Nanobody design against a Mycobacteriales steroid delta-isomerase

The starting design was a 122-residue nanobody that sat against a surface of helices, strands and loops on a steroid delta-isomerase from Mycobacteriales. Every structure here was computed and every binding outcome inferred from those structures, with nothing measured.

Target sequence: MPSAEEIKKIVESYVDLVANGTPEQVADLYAADATVEDPIGADIRNTRESLIEFYGVIAAMDKVTSELHWSKIAGDTAVFEFTLITEAGGSAFKITPVDIMVFDNDGKIKTMRAVWSAEDLQTL

Starting nanobody: QVQLQESGGGLVQPGGSLRLSCAASGFTSEPFSDSWVRQAPGEGREWVSYISFDGTKMYYARSVKGRFTIARDNVKNTLYLLMDSLKSDDTAVYYCARVDILEFFGGGTIHWGQGTQVTVSS

Computed backbone of the complex, before any changes:
């Protein structure tokens, strides 16, 4: 099991890569059998191809910025909040989800659940 | 009704070139992003390339970088994939895809074309 400090660094990497990395780099943080529910209530994404699709849409926006606000780590679990701002076609959108990640013994994300709803989406 | 229609696929020898086209019609919403995705027999989908709405960000999968070029002509509403130095591993059905960014954040789906076959064999 990775240490809390190692998990914290992986969380920091995730937040940076969503905005500044490739969808392949984000998908590489996940275990082969990982599941993603983003937001809670959405269809589960459980293949590498579906993860690359999801993060690829974000990466293809004209500008993406992210900022990690806090994280809490206990055992194999991290809970954290970050802001994602996306810009496309002169429009800007802001969301500040709270993500819940469970890690495997190799430090890969095994499950990810993002807590946010439609009322959390801000048009700037 | 929105539609994406690919063309330009075919049989080509290794080292050859092809240009794929994707005609978009019926789309009225902006902003959007466009991509090319391929699927080889028995394999999952591979995101080959994408281009941002303002055309300033272009991404290529490692397997095609330096050989493929994505381009978009907004006057013709047409997306292109210029494929050079083709290898047998490039054999796949190639799909174009368009994401309406507002629909995506509202729980919408990616719009897909029907696909065009590219076969690279000697």

Numbering is sequential along each chain and follows no antibody scheme. The binder's CDR2 gathered around target residues Ala59 to Asp62, with Ser52, Phe53, Asp54 and Lys57 making hydrogen bonds. From CDR3, Val99, Ile101, Leu102, Phe104 and Phe105 covered a largely nonpolar patch that included target Phe54, Val57, Met61, Phe93 and Leu121. Binder Pro31 in CDR1 met target Ala88, while binder Trp47 and Ile110 rested against target Glu53. Each candidate was compared with its parent, the best design up to that point.

1. With Lys57Leu, Tyr59Met and Phe105Glu on the binder, predicted affinity decreased sharply relative to the parent. Binder Lys57 had hydrogen-bonded to the backbone of target Ala59 and Met61, binder Tyr59 had grazed target Ala59, and binder Phe105 had lain against target Met61, Thr86 and Leu121. The candidate could not be placed reliably. Lost hydrogen bonds and a charge in a nonpolar patch were both plausible costs.

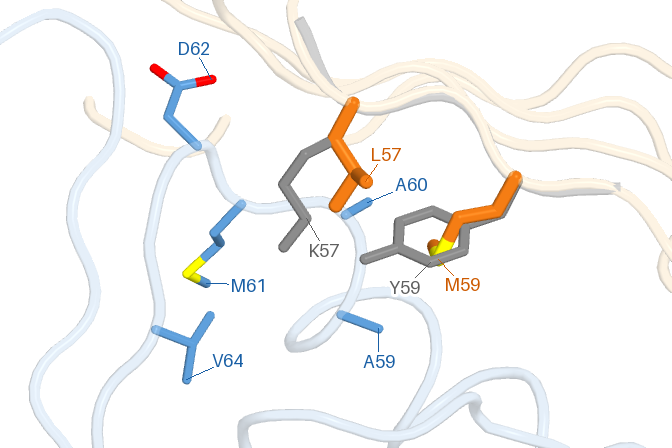
Lys57Leu and Tyr59Met are laid onto the parent's pose near target Ala59, Met61 and Asp62, with old side chains gray, new ones orange and target residues blue. Each close-up shows one of several predicted models, with close polar atoms joined by dashes; only those that persist from model to model count as bonds in the text.

2. The predicted affinity for Lys57Leu alone was compromised, and the pose was again uncertain. A leucine side chain cannot donate the hydrogen bonds that lysine had offered the target backbone, which probably explained the loss. The drop was smaller than in candidate 1, suggesting that at least one of the other substitutions there had added harm.

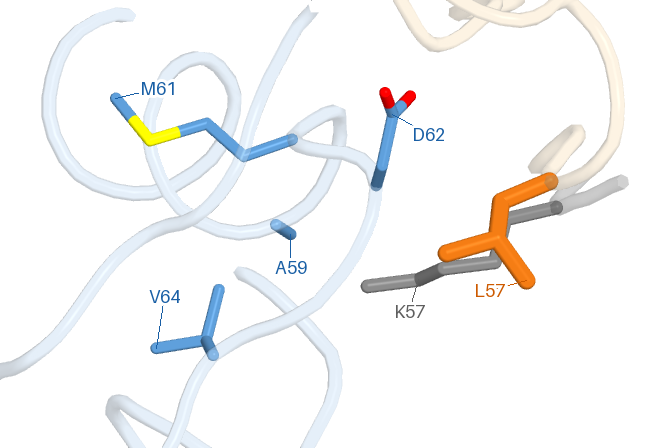
Lys57Leu is shown beside target Ala59, Met61, Asp62 and Val64.

3. Once Tyr50Asn and Phe104Val were made, the modelled interaction with the target was undermined. Binder Tyr50 had covered target Pro23, Ala59 and Ala60, and binder Phe104 had leaned on target Phe54 and Val57. No dependable pose emerged. Trading both rings for smaller side chains probably left less surface buried, though the cost could not be assigned to either.

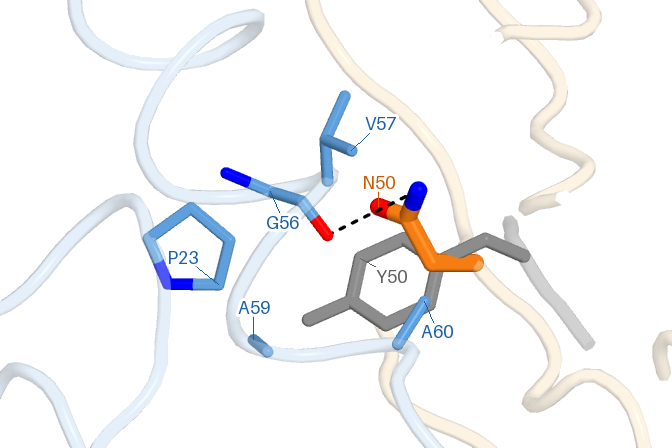
Tyr50Asn is shown with target Pro23, Gly56, Val57, Ala59 and Ala60.

4. The model indicated that Ser33Gly greatly weakened the interface. Binder Ser33, in CDR1, had only brushed target Ala60, and the candidate's placement was unresolved, so the contacts did not explain so large a loss. Glycine may have made the backbone there too flexible. The starting design remained the parent.

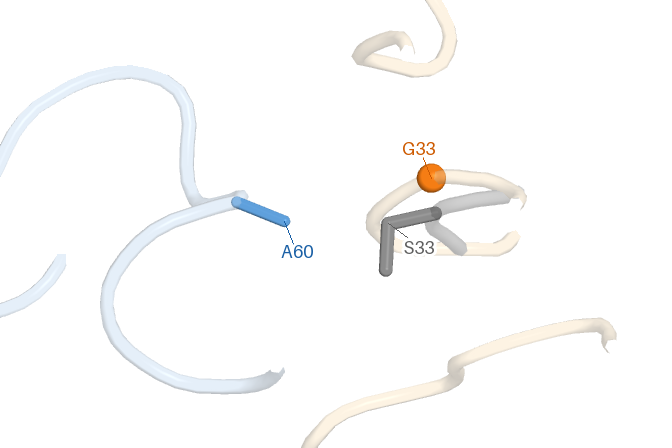
Ser33Gly is laid onto the parent's pose beside target Ala60.

5. With Asp54Thr and Lys57Arg on the binder, predicted affinity increased relative to the parent. Binder Asp54 had held a negative charge close to target Asp62. Threonine removed that charge, kept the backbone hydrogen bond and added a side-chain bond. Binder Arg57 bonded to the backbone of target Ala19 and Ala59, where lysine had reached Ala59 and Met61, and binder Ser52 settled against target Met61 and Asp62. Relief of repulsion was a likely contributor, but neither substitution was tested alone. Both were carried forward.

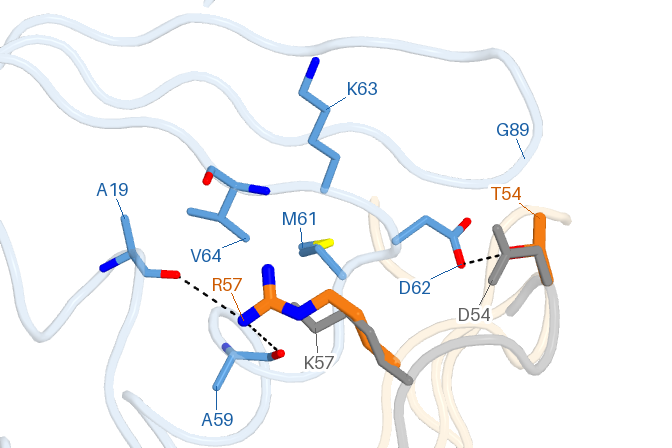
Lys57Arg and Asp54Thr are shown with target Ala19, Ala59, Met61 and Asp62.

6. For Arg57Lys with Ile101Val, computed affinity was compromised. Binder Lys57 kept the bond to the backbone of target Ala59 but lost touch with target Ala19 and Asp62, and the binder's framework Arg62 let go of target Glu24. Binder Val101 still met target Met61 and also reached target Phe93. The lost contacts pointed toward position 57, without isolating it.

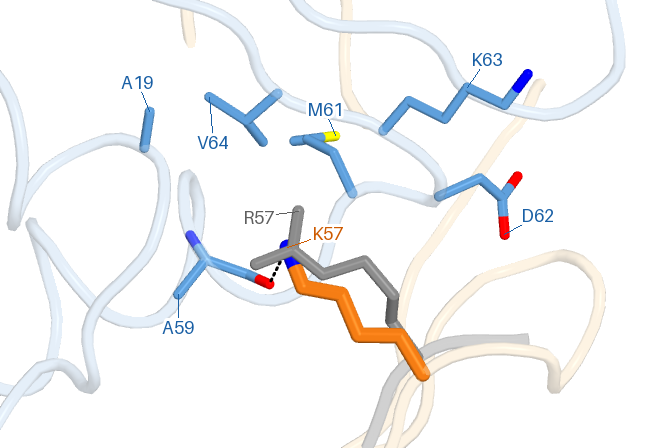
Arg57Lys is shown with target Ala19, Ala59, Met61 and Asp62.

7. Once Phe105Tyr was made, the predicted interaction was preserved much as in the parent. The ring stayed against target Met61, Phe93 and Leu121, and its new hydroxyl bonded to target Thr86. That bond may only have repaid the cost of taking the hydroxyl out of water. The parent was kept.

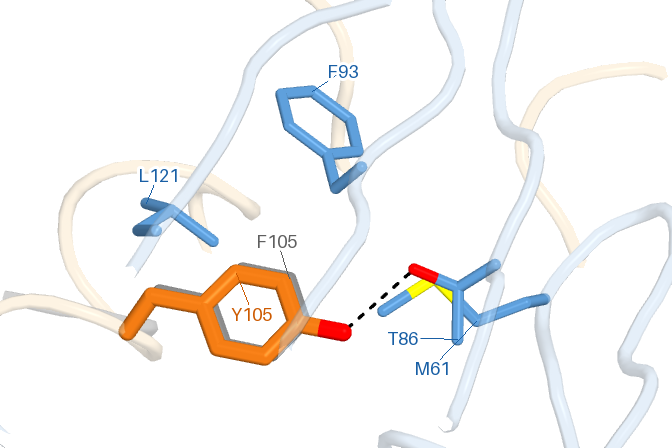
Phe105Tyr is shown among target Met61, Thr86, Phe93 and Leu121.

8. According to the model, Arg57Trp severely weakened the interface. Tryptophan lay on target Ala59 and Ala60, giving up arginine's bonds to the target backbone and its contact with target Asp62. Binder Ser52 also lost target Met61, and binder Arg62 lost target Glu24. The rigid ring seemed a poor substitute for a long, flexible donor, and its bulk may have displaced other contacts.

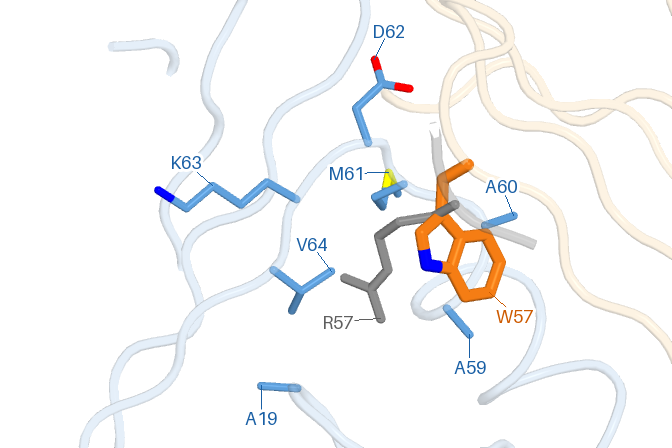
Arg57Trp is shown with target Ala19, Ala59, Ala60 and Asp62.

9. With Phe53His, Val99Ile and Ile101Val on the binder, predicted affinity roughly matched the parent's. Binder His53 stayed against target Gly89 and made a backbone hydrogen bond to target Asp62. Binder Ile99 kept the contact with target Val57, while binder Val101 touched target Ala88 and Phe93 as well as Met61. These positions appeared to tolerate similar shapes, although opposing effects could have cancelled. None of the substitutions was retained.

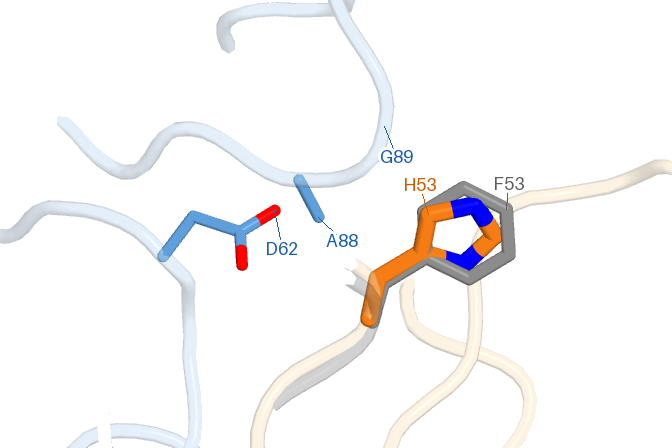
Phe53His is shown beside target Asp62, Ala88 and Gly89.

10. Expected affinity for Thr56Ile with Phe104Ser was compromised. Binder Ile56 made fuller contact with target Asp62 than threonine had, but binder Ser104 only skimmed target Val57, where phenylalanine had covered both it and target Phe54. Binder Arg57 also lost its bond to the backbone of target Ala59. As in candidate 3, removing the ring at 104 was a likely cost, though again it came with another change.

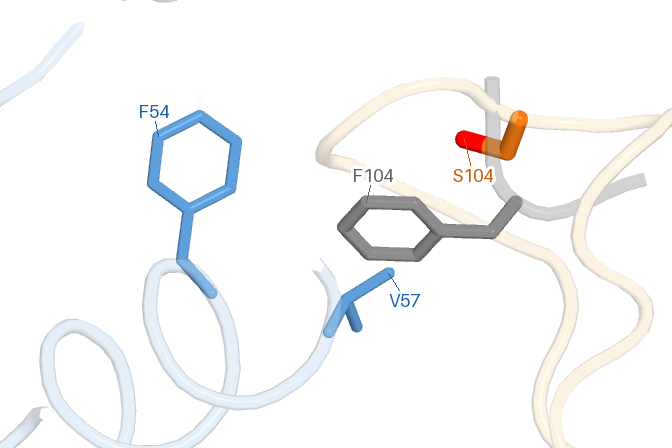
Phe104Ser is shown with target Phe54 and Val57.

11. Once Ser52Tyr was made, the computed interaction with the target was badly undermined. Binder Ser52 had nestled against target Met61 and Asp62, hydrogen-bonding to the latter. The candidate gave no trustworthy pose, and the simplest inference was that tyrosine did not fit the space serine had occupied.

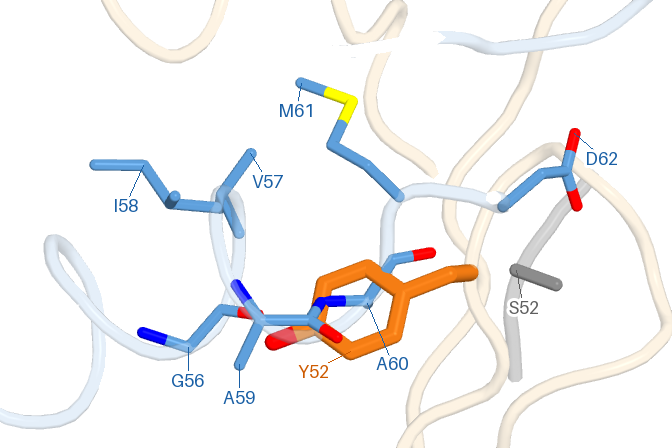
Ser52Tyr is laid onto the parent's pose beside target residues Gly56 to Asp62.

12. The model had Ser52Leu greatly weakening the interface, with the binder's placement left uncertain. Leucine is smaller than tyrosine but still much bulkier than serine, and it has no hydroxyl to offer target Asp62. Together, these candidates suggested a tight site suited to a small hydrogen-bond donor.

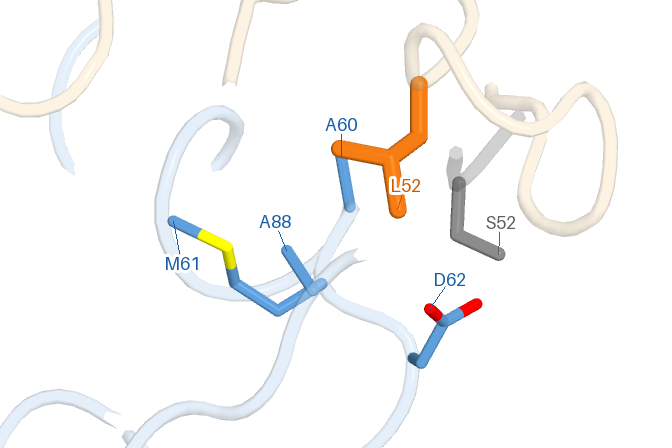
Ser52Leu is shown with target Ala60, Met61, Asp62 and Ala88.

13. With Tyr50His, Ser52Asp and Arg57Ser on the binder, predicted affinity fell far below the parent's, and no reliable pose was found. Binder Tyr50 had bonded to the backbone of target Ile52 and covered target Gly56 and Ala60. In the parent's arrangement, binder Asp52 would have faced the like charge of target Asp62, and binder Ser57 would probably have fallen short of the target backbone. Any of the three could have contributed.

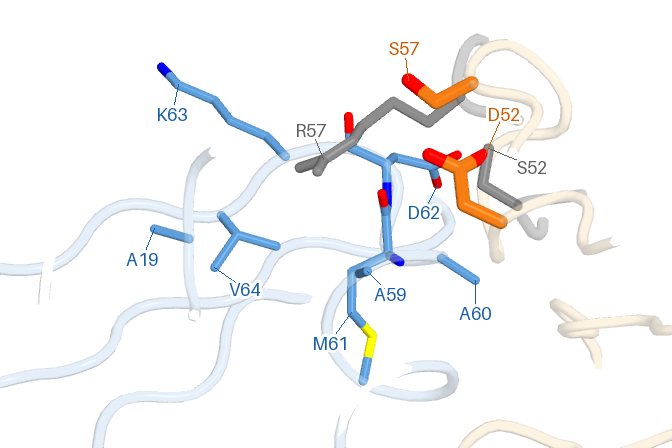
Arg57Ser and Ser52Asp are laid onto the parent's pose near target Ala19, Ala59, Met61 and Asp62.

14. Predicted affinity for Ser33Val, Phe105Tyr and Gly106Leu together was improved. Binder Val33 sat against target Ala60, which serine had scarcely reached. Binder Tyr105 bonded to target Thr86 and met target Phe93, Trp116 and Leu121, while binder Leu106 reached target Ala118 and Leu121 where glycine had made no lasting contact. Since Phe105Tyr alone had been neutral, the gain probably depended on added nonpolar contact at 33, 106 or both. All three were carried forward.

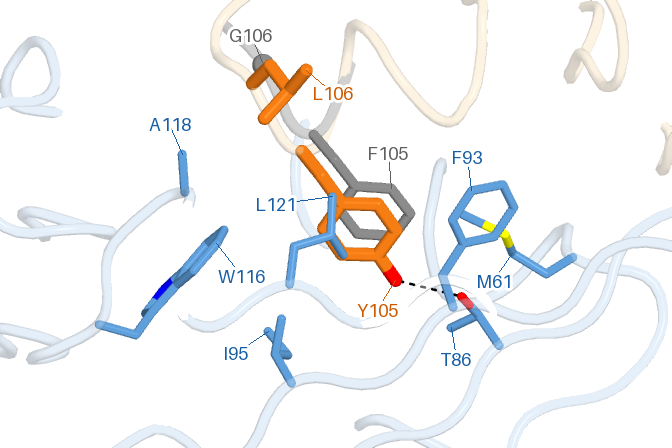
Phe105Tyr and Gly106Leu are shown with target Thr86, Phe93, Trp116, Ala118 and Leu121.

15. Once Tyr105Asn was made, the modelled interaction was undermined. Asparagine kept contact with target Leu121 but lost target Thr86, Phe93 and Trp116. Binder Pro31 also came away from target Ser91 and Phe93, and binder Phe53 from target Ala88. Given the earlier tie between phenylalanine and tyrosine, the ring appeared to matter more here than a polar group.

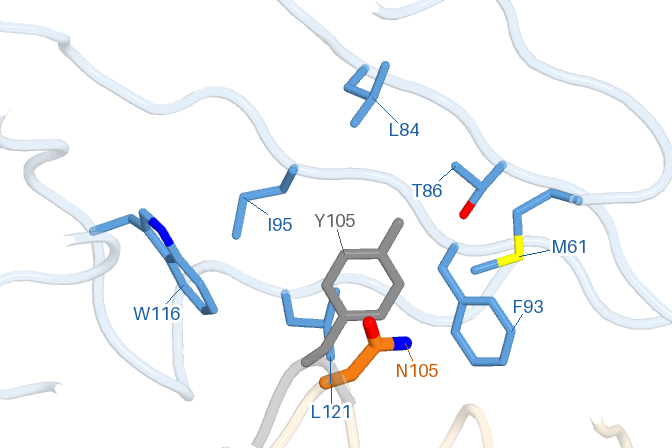
Tyr105Asn is shown among target Thr86, Phe93, Trp116 and Leu121.

16. The model indicated that Ile110Trp strengthened the interface. Binder Ile110, in CDR3, had simply rested on target Glu53. Tryptophan kept that contact, hydrogen-bonded to the same glutamate and extended to target Val57, so its broad ring and NH donor seemed to suit this mixed surface. The binder's framework Arg45 and Trp47 also engaged target Glu49, although binder Tyr50 lost target Val57. This candidate became the parent.

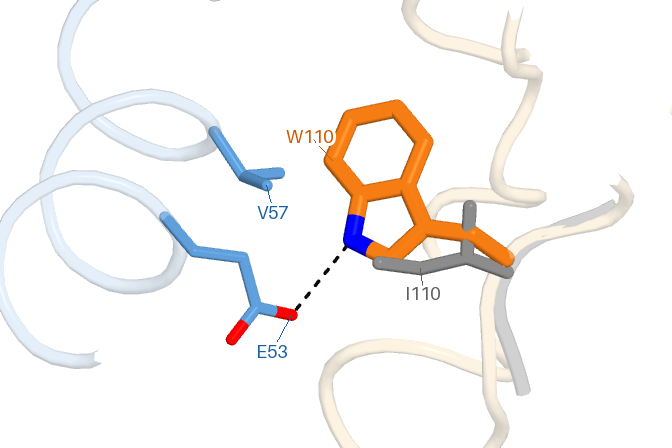
Ile110Trp is shown beside target Glu53 and Val57.

17. With Arg57Lys and Ile101Val on the binder, predicted affinity was about level with the parent's. Binder Lys57 held the bond to the backbone of target Ala59 but left target Asp62, and binder Val101 kept target Met61 and Phe93. Binder Trp47 and Thr56 lost their bonds to target Glu49 and Asp62, respectively. The same pair had cost more in candidate 6, perhaps because arginine then had a bond to target Ala19 to lose. The parent was kept.

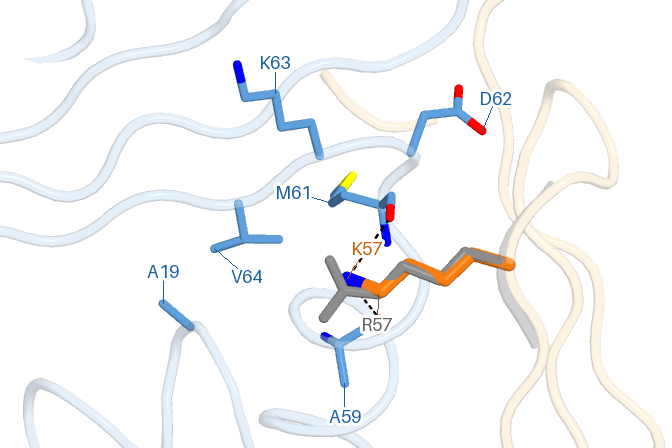
Arg57Lys is shown near target Ala19, Ala59, Met61 and Asp62.

The best design was candidate 16, which carried Ser33Val, Asp54Thr, Lys57Arg, Phe105Tyr, Gly106Leu and Ile110Trp. Its predicted binding was far better than that of the starting design, and its interface was modelled with confidence.

Final nanobody: QVQLQESGGGLVQPGGSLRLSCAASGFTSEPFVDSWVRQAPGEGREWVSYISFTGTRMYYARSVKGRFTIARDNVKNTLYLLMDSLKSDDTAVYYCARVDILEFYLGGTWHWGQGTQVTVSS

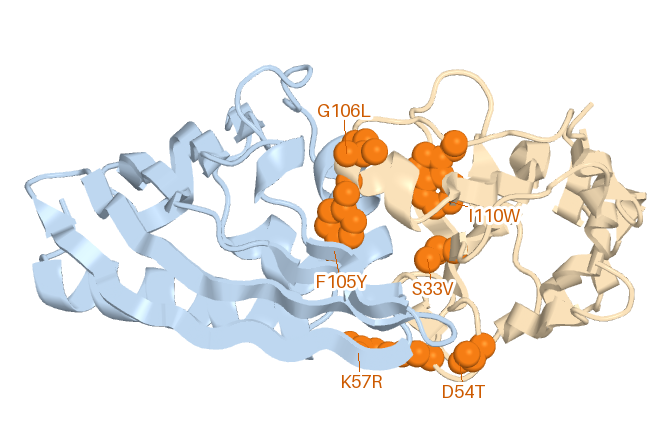
The whole final complex is shown with the target pale blue, the binder pale orange and the side chains that differ from the start as orange spheres.

Around target Ala59 to Asp62, the predictions favored hydrogen-bond donors from the binder's CDR2: a small serine at 52, a neutral threonine at 54 and a long, basic side chain at 57. Arginine was the safer choice there, though it was never compared with lysine in isolation. Bulk at 52 and leucine or tryptophan at 57 were disfavored, and candidates with combined substitutions suggested keeping acidic groups away from target Asp62.

On the target's nonpolar patch, the predictions favored an aromatic ring at binder 105, against target Phe93 and Leu121, and probably another at 104, against target Phe54 and Val57. Candidates that shrank these rings or binder Tyr50 all fared worse. Binder Val33 and Leu106 were favored as part of a set, glycine at 33 was strongly disfavored, and binder positions 53, 99 and 101 appeared to accept conservative changes. Along the target's acidic helical surface, the best model paired binder Arg45 with target Glu49 and binder Arg62 with target Glu24 and Asp28, though neither arginine was varied. Where that surface met the nonpolar patch, the predictions favored tryptophan at binder 110, able both to bond to target Glu53 and to cover target Val57.